# Designing a minibinder for a PD(D/E)XK endonuclease domain

The target is a PD(D/E)XK endonuclease domain-containing protein from a Chloroflexota bacterium, possibly just one domain of it.

Target sequence: MESQMKRDTNLIGDLTEIEVTRALLRSGRRLLKPLASSERYDIAIDNGDGSLTRVQCKTGVLTAGRIVFRVCSTDGRRPRGVPYVGFVDAFAIFCPQNGKSYLVPLSVVANCRTMSALRAVPALNNQKRGIREAAEFEITSK

Starting minibinder sequence: QEYEERYEYIEIVLAGLAYKFFEEEYGDEDIDDDELDELVDDVMEQFEAYFDRLYENGEVDDDITEEELEELFLAFLEEARAQ

This is the structural model for those sequences.
Amino acid sequence: MESQMKRDTNLIGDLTEIEVTRALLRSGRRLLKPLASSERYDIAIDNGDGSLTRVQCKTGVLTAGRIVFRVCSTDGRRPRGVPYVGFVDAFAIFCPQNGKSYLVPLSVVANCRTMSALRAVPALNNQKRGIREAAEFEITSK
Amino acid sequence: QEYEERYEYIEIVLAGLAYKFFEEEYGDEDIDDDELDELVDDVMEQFEAYFDRLYENGEVDDDITEEELEELFLAFLEEARAQ
């Protein structure tokens, strides 16, 4: 378990950027990469009107019907991390467990400090309000 | 950077456990996903501080397994609920 988890973590990170890029390209979006690795976003969508959508790639873990992902930077100097507001416009989430990618506008999770989640399976209880359905954000082929 | 990426993954797994825990605790209440996010944020911050204290006291070390960390976290959740 531990050895597999350690190797999977490194692979998952590498896979996440690749799979998000693939999904965005297949959806018909034009993509740019920043030259500097210190930028707060991993990739940019060229919207075609002179604007860019700055995207941070995150791995989402599917557990108990939710795809859970981090919504803050991990600079390690602050418990809640560094806010993305003003520097990132969206998260692109790759979920290795289901092979799908999601594009989540920052405004959907702007109030979250560390983590957020998308509901990936139908509710098994009576919750009917305030559900962030993963399917709503899924990156689909054009 | 690399060490934070590794801890980032296990923290996501722990957060998943917290989502399940709070969903079960509040299953009869009208709690939305934003409210669940806030509960999870709070407990993850509290656990980080708790874990740091255990590490400083020598009660845990770098050899802790994922399973042991998950068990520690679940125990932490139960203790917080009792208060």

Every structure here, and every verdict on whether a swap helps, hurts or preserves binding, is computed rather than measured.

## Candidate 1: E8R and E38A

What happens when the binder takes E8R in helix 1 and E38A in helix 2?

Result: Predicted binding is essentially unchanged, so the starting design remains the reference, the best design so far. Binder E8 forms a salt bridge with target K58. Arginine gives that up but still lies against target R70 and T74, and adds a backbone-mediated hydrogen bond with R70, which may compensate. Binder E38 only grazes target R113, so alanine has little to lose.

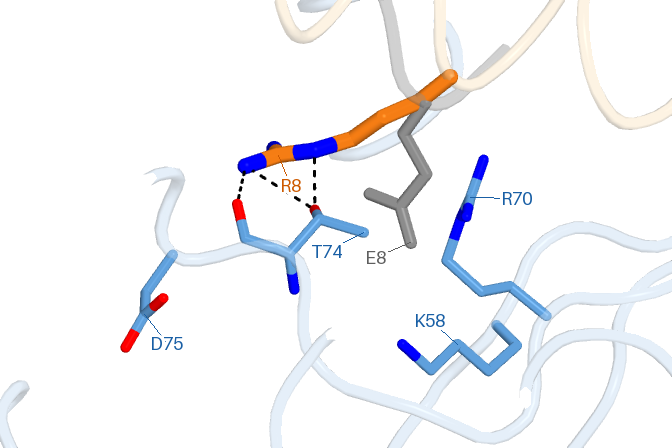
E8R with target K58, R70, T74 and D75, showing the old side chain in gray, the new one in orange and target residues in blue. In every panel, a dashed line is a polar contact in that particular model; a bond that most other predictions lack is treated as absent in the text.

## Candidate 2: R6K and E11F

How does the binder fare with R6K and E11F, both in helix 1?

Result: Computed binding goes up, and this candidate becomes the reference. The swapped side chains hardly explain why. Binder K6 has no lasting contact, and F11 trades a salt bridge with target R70 for faint contact with R70 and M115. The gain may arise elsewhere: binder Y9 reaches target R7, binder E23 meets target N125, and binder G27 bonds backbone to backbone with target N126.

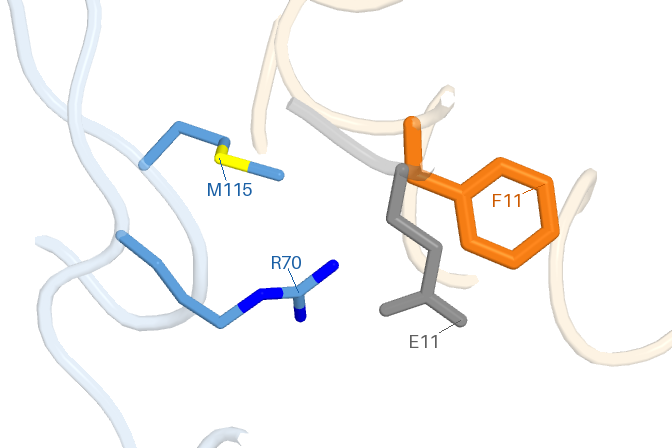
E11F with target R70 and M115.

## Candidate 3: Y19R and G27S

What do Y19R and G27S do to helix 1?

Result: The pair is predicted to impair binding and is dropped. Binder Y19 rests against target R66, V68, S116 and A117. Arginine keeps only R66 and brings positive charge close to target R66 and R119, where repulsion is likely. Binder S27 lacks the glycine's backbone bond to target N126, and the whole binder shifts. Either swap could contribute.

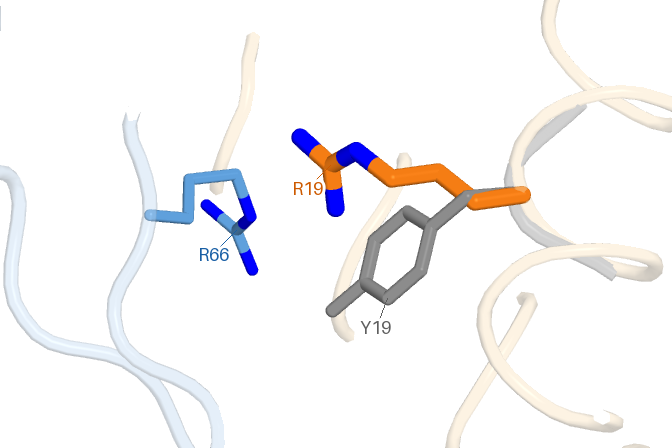
Y19R with target R66, the old binder superimposed on the new pose.

## Candidate 4: A15V and Y19Q

What if helix 1 takes A15V together with Y19Q?

Result: The modelled interface deteriorates sharply, and the reference stands. Binder V15 keeps alanine's contact with target M115 and adds V68, but binder Q19 retains only target R66. Glutamine is uncharged, so repulsion cannot explain both replacements of Y19. What they share is the loss of a broad aromatic ring, though crowding by valine may also matter here.

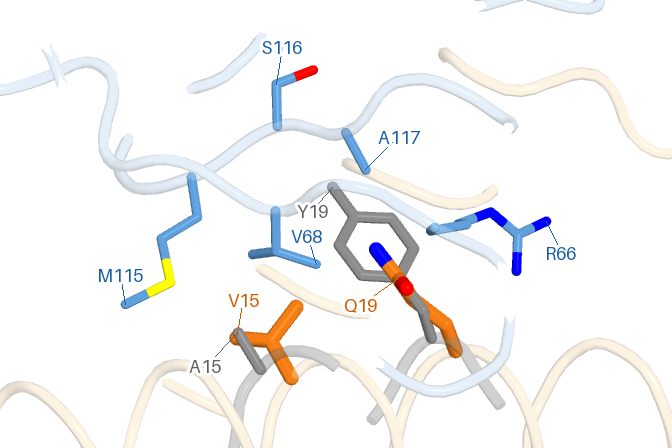
Y19Q and A15V with target R66, V68, M115, S116 and A117.

## Candidate 5: K20A and E66R

Does it matter if the binder takes K20A in helix 1 and E66R in helix 3?

Result: Computed binding holds about level, and neither swap is kept. Shortening binder K20 weakens its contact with target A64. Reversing the charge of binder E66 removes a salt bridge with target R7, leaving a glancing contact with target M5. Neither original interaction appears essential.

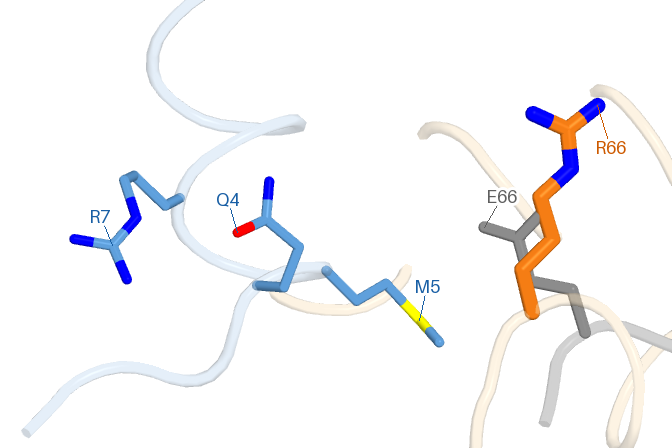
E66R with target Q4, M5 and R7.

## Candidate 6: Q1K, Y9L and G27W

What follows from Q1K at the binder's N terminus, with Y9L and G27W in helix 1?

Result: Predicted binding hardly moves, so the reference stays. Binder Y9 contacts target R7, I12 and V61 and hydrogen-bonds to target Q97, while leucine keeps only I12. Binder W27 preserves the backbone bond to target N126, so that bond does not require glycine. Binder Q1 has only a fleeting contact with target G76 to give up.

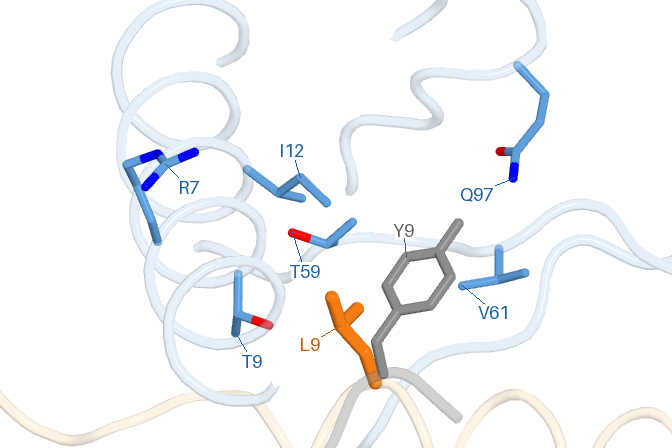
Y9L with target R7, T9, I12, T59, V61 and Q97.

## Candidate 7: K20E, D30G and D34E

How does the binder respond to K20E in helix 1, D30G in the following loop and D34E in helix 2?

Result: Together they are predicted to improve binding, and all three enter the reference. Binder D30 and D34 give up salt bridges with target R129 and R132, respectively. In return, binder G30 makes a backbone hydrogen bond with target Q127, and binder D37 gains a hydrogen bond to target N111. Binder E20 still touches target A64.

Glycine may let the loop settle differently, and glutamate at position 20 may suit the arginine-rich surface better than lysine. No swap can be credited alone.

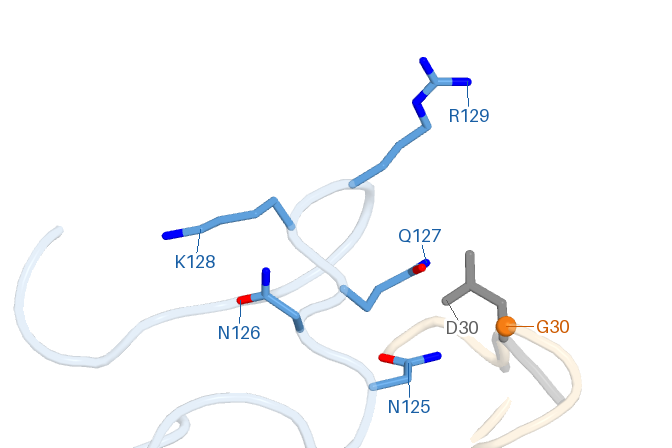
D30G with target N125, N126, Q127, K128 and R129.

## Candidate 8: I31V and M44L

What comes of two conservative binder swaps, I31V in the loop and M44L in helix 2?

Result: Computed binding goes down, and both are discarded. Old and new side chains alike only brush the target, position 31 near target Q127 and position 44 near target T114 and M115. These contacts explain little. Nearby, binder E38 loses its salt bridge with target R113 and binder E45 leaves target T114, hinting that helix 2 sits less well.

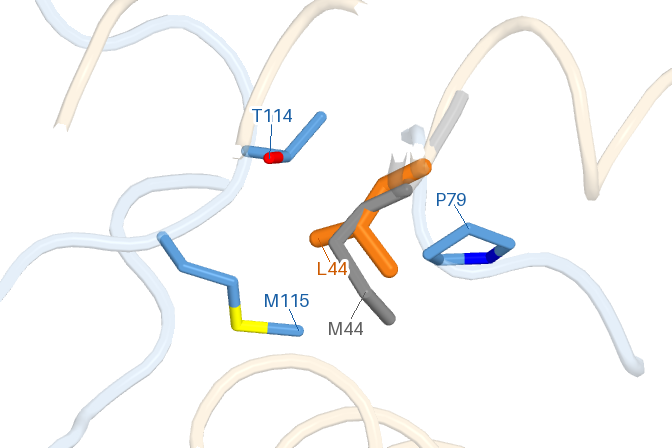
M44L with target P79, T114 and M115.

## Candidate 9: D33S and L36G

What is the effect of D33S and L36G near the start of the binder's helix 2?

Result: Predicted binding is greatly reduced, and the reference stands. Binder D33 forms a salt bridge with target R119, lies against target I131 and R132, and hydrogen-bonds to the backbone of target G130 and R132. Serine merely skims G130, and the binder shifts. Losing this anchor is a plausible cause, but glycine at position 36 may also loosen the helix.

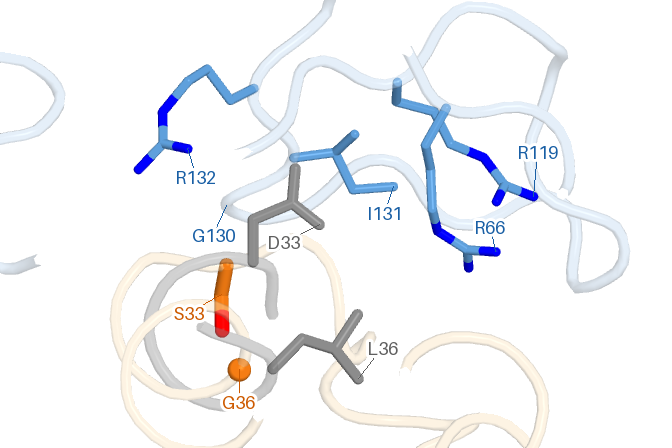
D33S and L36G with target R66, R119, G130, I131 and R132.

## Candidate 10: V13W, E38D and D41Q

Where does the binder end up with V13W in helix 1, plus E38D and D41Q in helix 2?

Result: The modelled interface is about as good as before, and the swaps are not kept. Binder Q41 preserves aspartate's hydrogen bonds to target T114 and the R113 and T114 backbone, and adds the M115 backbone. Hydrogen bonding may therefore matter more than charge here. Binder W13 settles against target V61 and T63, perhaps offsetting the salt bridge with target R113 that the shorter D38 loses.

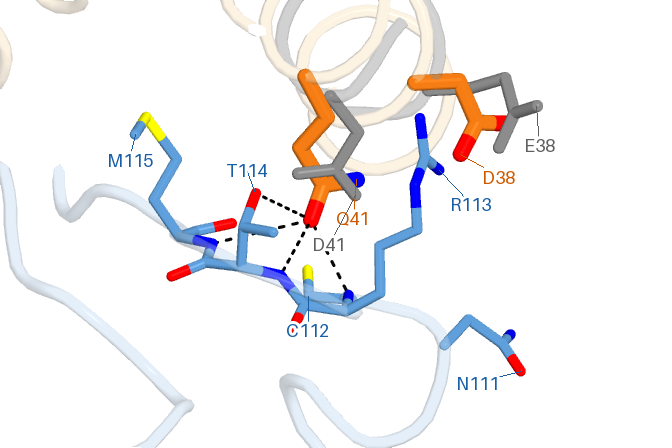
D41Q and E38D with target N111, C112, R113, T114 and M115.

## Candidate 11: Y9L and L36Q

What happens when the binder combines Y9L in helix 1 with L36Q in helix 2?

Result: Predicted binding is much the same, leaving the reference in place. Binder L9 touches target V61 more loosely than tyrosine does, while binder Q36 turns a marginal contact with target R66 into a hydrogen bond. As in candidate 6, the ring at position 9 seems dispensable.

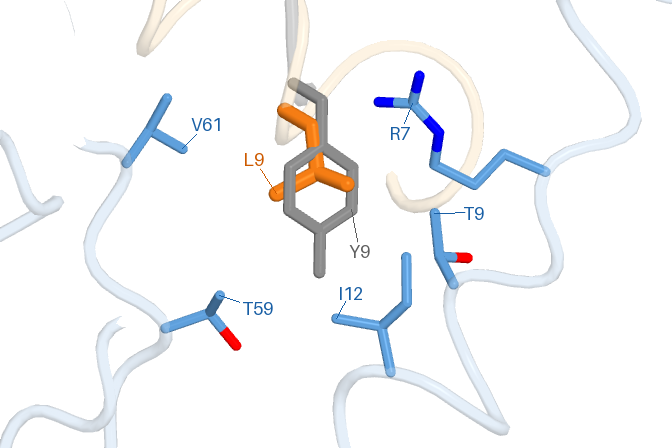
Y9L with target R7, T9, I12, T59 and V61.

## Candidate 12: E34T and D41W

How does the binder's helix 2 take E34T and D41W?

Result: These swaps are expected to hurt binding and are set aside. Position 34 makes only slight contact either way. Binder W41 lies against target N111, C112 and R113 and bonds to the M115 backbone, but loses aspartate's hydrogen bonds with R113 and T114. Binder D37 and E38 also lose contacts. Since glutamine is tolerated, the likely trouble is a bulky ring that cannot reproduce those bonds.

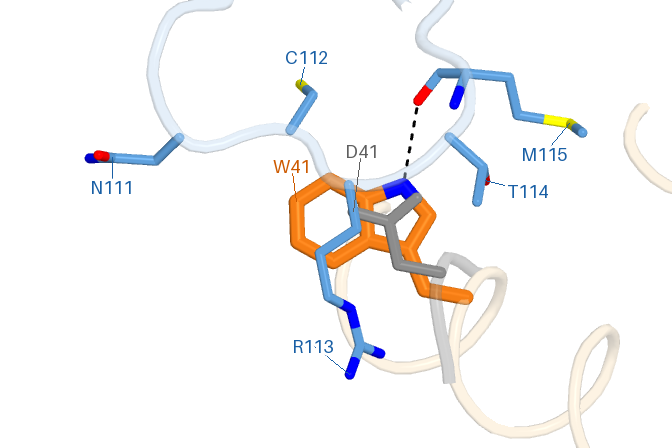
D41W with target N111, C112, R113, T114 and M115.

## Candidate 13: Y7M, I10S and I12R

What do Y7M, I10S and I12R, all in the binder's helix 1, add up to?

Result: Computed binding stays roughly where it is, and so does the reference. Binder R12 keeps isoleucine's contacts with target V61, V68 and M115, reaches target F69 and hydrogen-bonds to the target T59 backbone. Binder positions 7 and 10 have no lasting target contact before or after, so the contacts alone do not explain why the additions bring no gain.

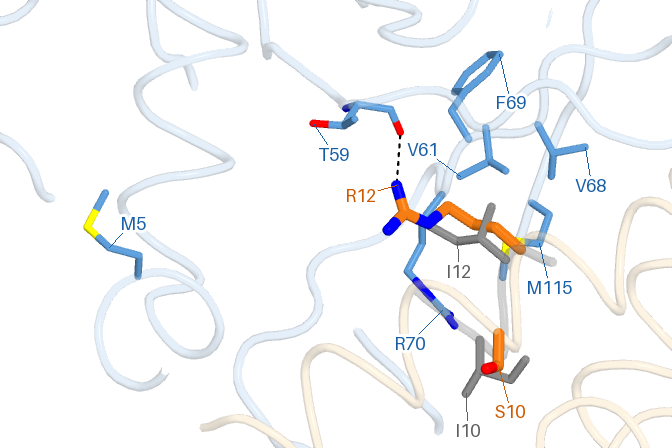
I12R and I10S with target M5, T59, V61, V68, F69, R70 and M115.

## Candidate 14: G16A and E38M

What changes with G16A in the binder's helix 1 and E38M in helix 2?

Result: The modelled interface deteriorates, and neither swap is kept. Binder M38 loses the salt bridge with target R113, but candidate 10 loses it too with no net cost. That points tentatively to binder position 16, where glycine lies near target T63, A64 and V68. Alanine's methyl group presses against T63 and may crowd a close approach.

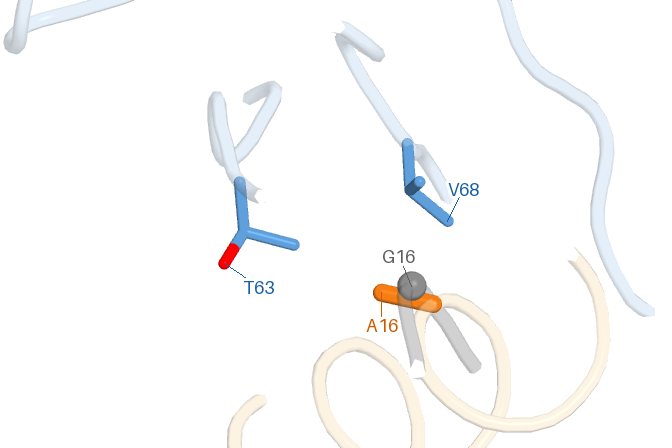
G16A with target T63 and V68.

## Candidate 15: I12R and L69M

What if the binder pairs I12R in helix 1 with L69M in helix 3?

Result: Predicted binding is improved, and both swaps join the reference. Binder R12 again contacts target V61, V68, F69 and M115 and bonds to the T59 backbone. Arginine plausibly fits because its long hydrocarbon stem covers a nonpolar patch while its tip finds a polar partner.

Binder position 69 stays away from the target. Since candidate 13 shows no gain with the same arginine, its companions seem to matter: L69M may help indirectly, or Y7M and I10S may mask a benefit.

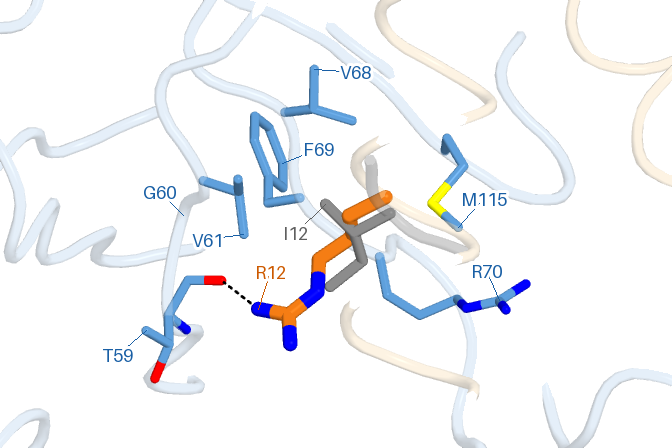
I12R with target T59, G60, V61, V68, F69, R70 and M115.

## Candidate 16: E8M and D52G

How does the binder fare with E8M in helix 1 and D52G in helix 2?

Result: Computed binding goes down steeply, and both swaps are dropped. Binder M8 still touches target R70 but cannot form glutamate's salt bridge with it. Binder G52 loses aspartate's salt bridges with target R78 and R80, and the binder shifts. Candidate 1 tolerates losing the acid at position 8, which makes D52G the likelier cause, although that comparison involves an earlier reference.

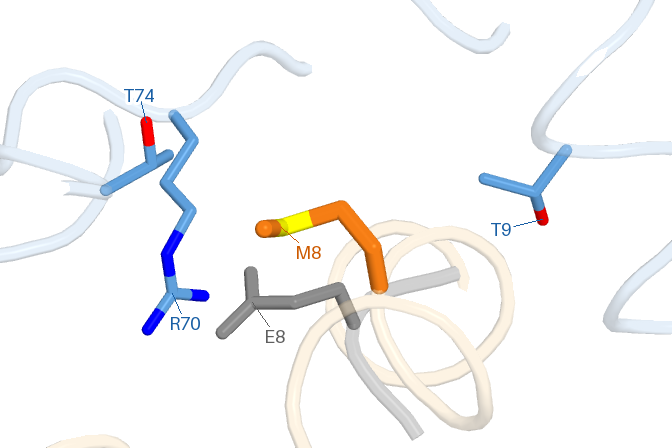
E8M with target T9, R70 and T74.

## Candidate 17: K6F and D63G

What follows from K6F in the binder's helix 1 and D63G in the loop before helix 3?

Result: The pair is predicted to impair binding severely and is not kept. Binder K6 rests against target M5, whereas phenylalanine meets target K6. Binder position 63 has no lasting target contact in either form. Binder E38 loses its salt bridge with target R113 and binder M44 leaves target T114, but these changes scarcely account for so large a fall.

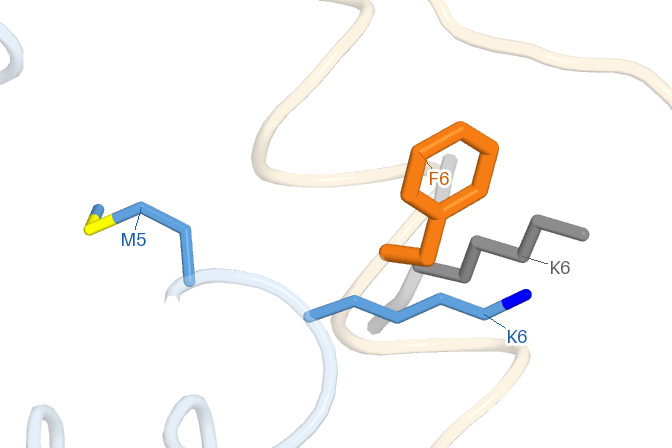
K6F with target M5 and K6.

## The final design

Candidate 15 is the best overall, carrying R6K, E11F, I12R, K20E, D30G, D34E and L69M. Its predicted binding is far better than that of the starting design, and its interface is modelled with confidence.

Final sequence: QEYEEKYEYIFRVLAGLAYEFFEEEYGDEGIDDEELDELVDDVMEQFEAYFDRLYENGEVDDDITEEEMEELFLAFLEEARAQ

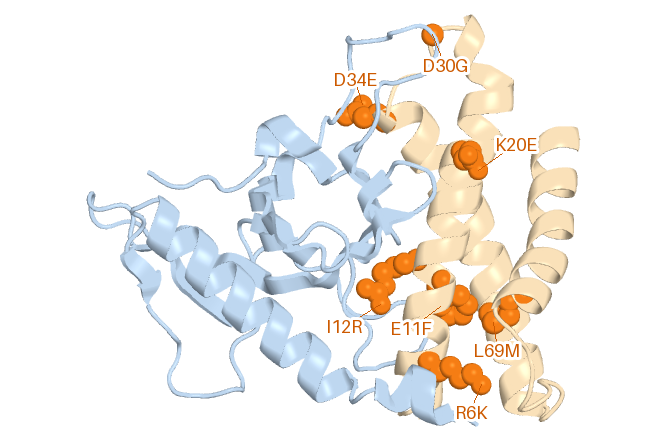
The final complex, with the target pale blue, the binder pale orange and side chains that differ from the start as orange spheres.

## What this target wants from a binder

The predictions favor acidic side chains facing the target's many arginines. Binder E23 pairs with target R66 and R119, binder D33 with R119, and binder D37 with R132. Further along helix 2, binder E38, D41, D42 and E45 gather around target R113, while binder E48, D52 and E56 cover target R70, R78 and R80. Of those swapped, D33 and D52 look the most important to keep. Position 41 appears to need a hydrogen-bonding side chain, either aspartate or glutamine.

On helix 1, the predictions favor fitting the strands around target V61, V68 and M115, with a long arginine at binder position 12, small residues at 15 and 16, and tyrosine at 19. Positions 9 and 27 seem more forgiving, and glycine suits loop position 30.

They disfavor positive charge near target R66 and R119, a bulky ring at binder position 41, and glycine at 36 or 52. They also counsel care at binder positions 6, 31, 44 and 63, where swaps accompany losses despite little direct contact. Every candidate combines swaps, so each of these preferences remains an inference.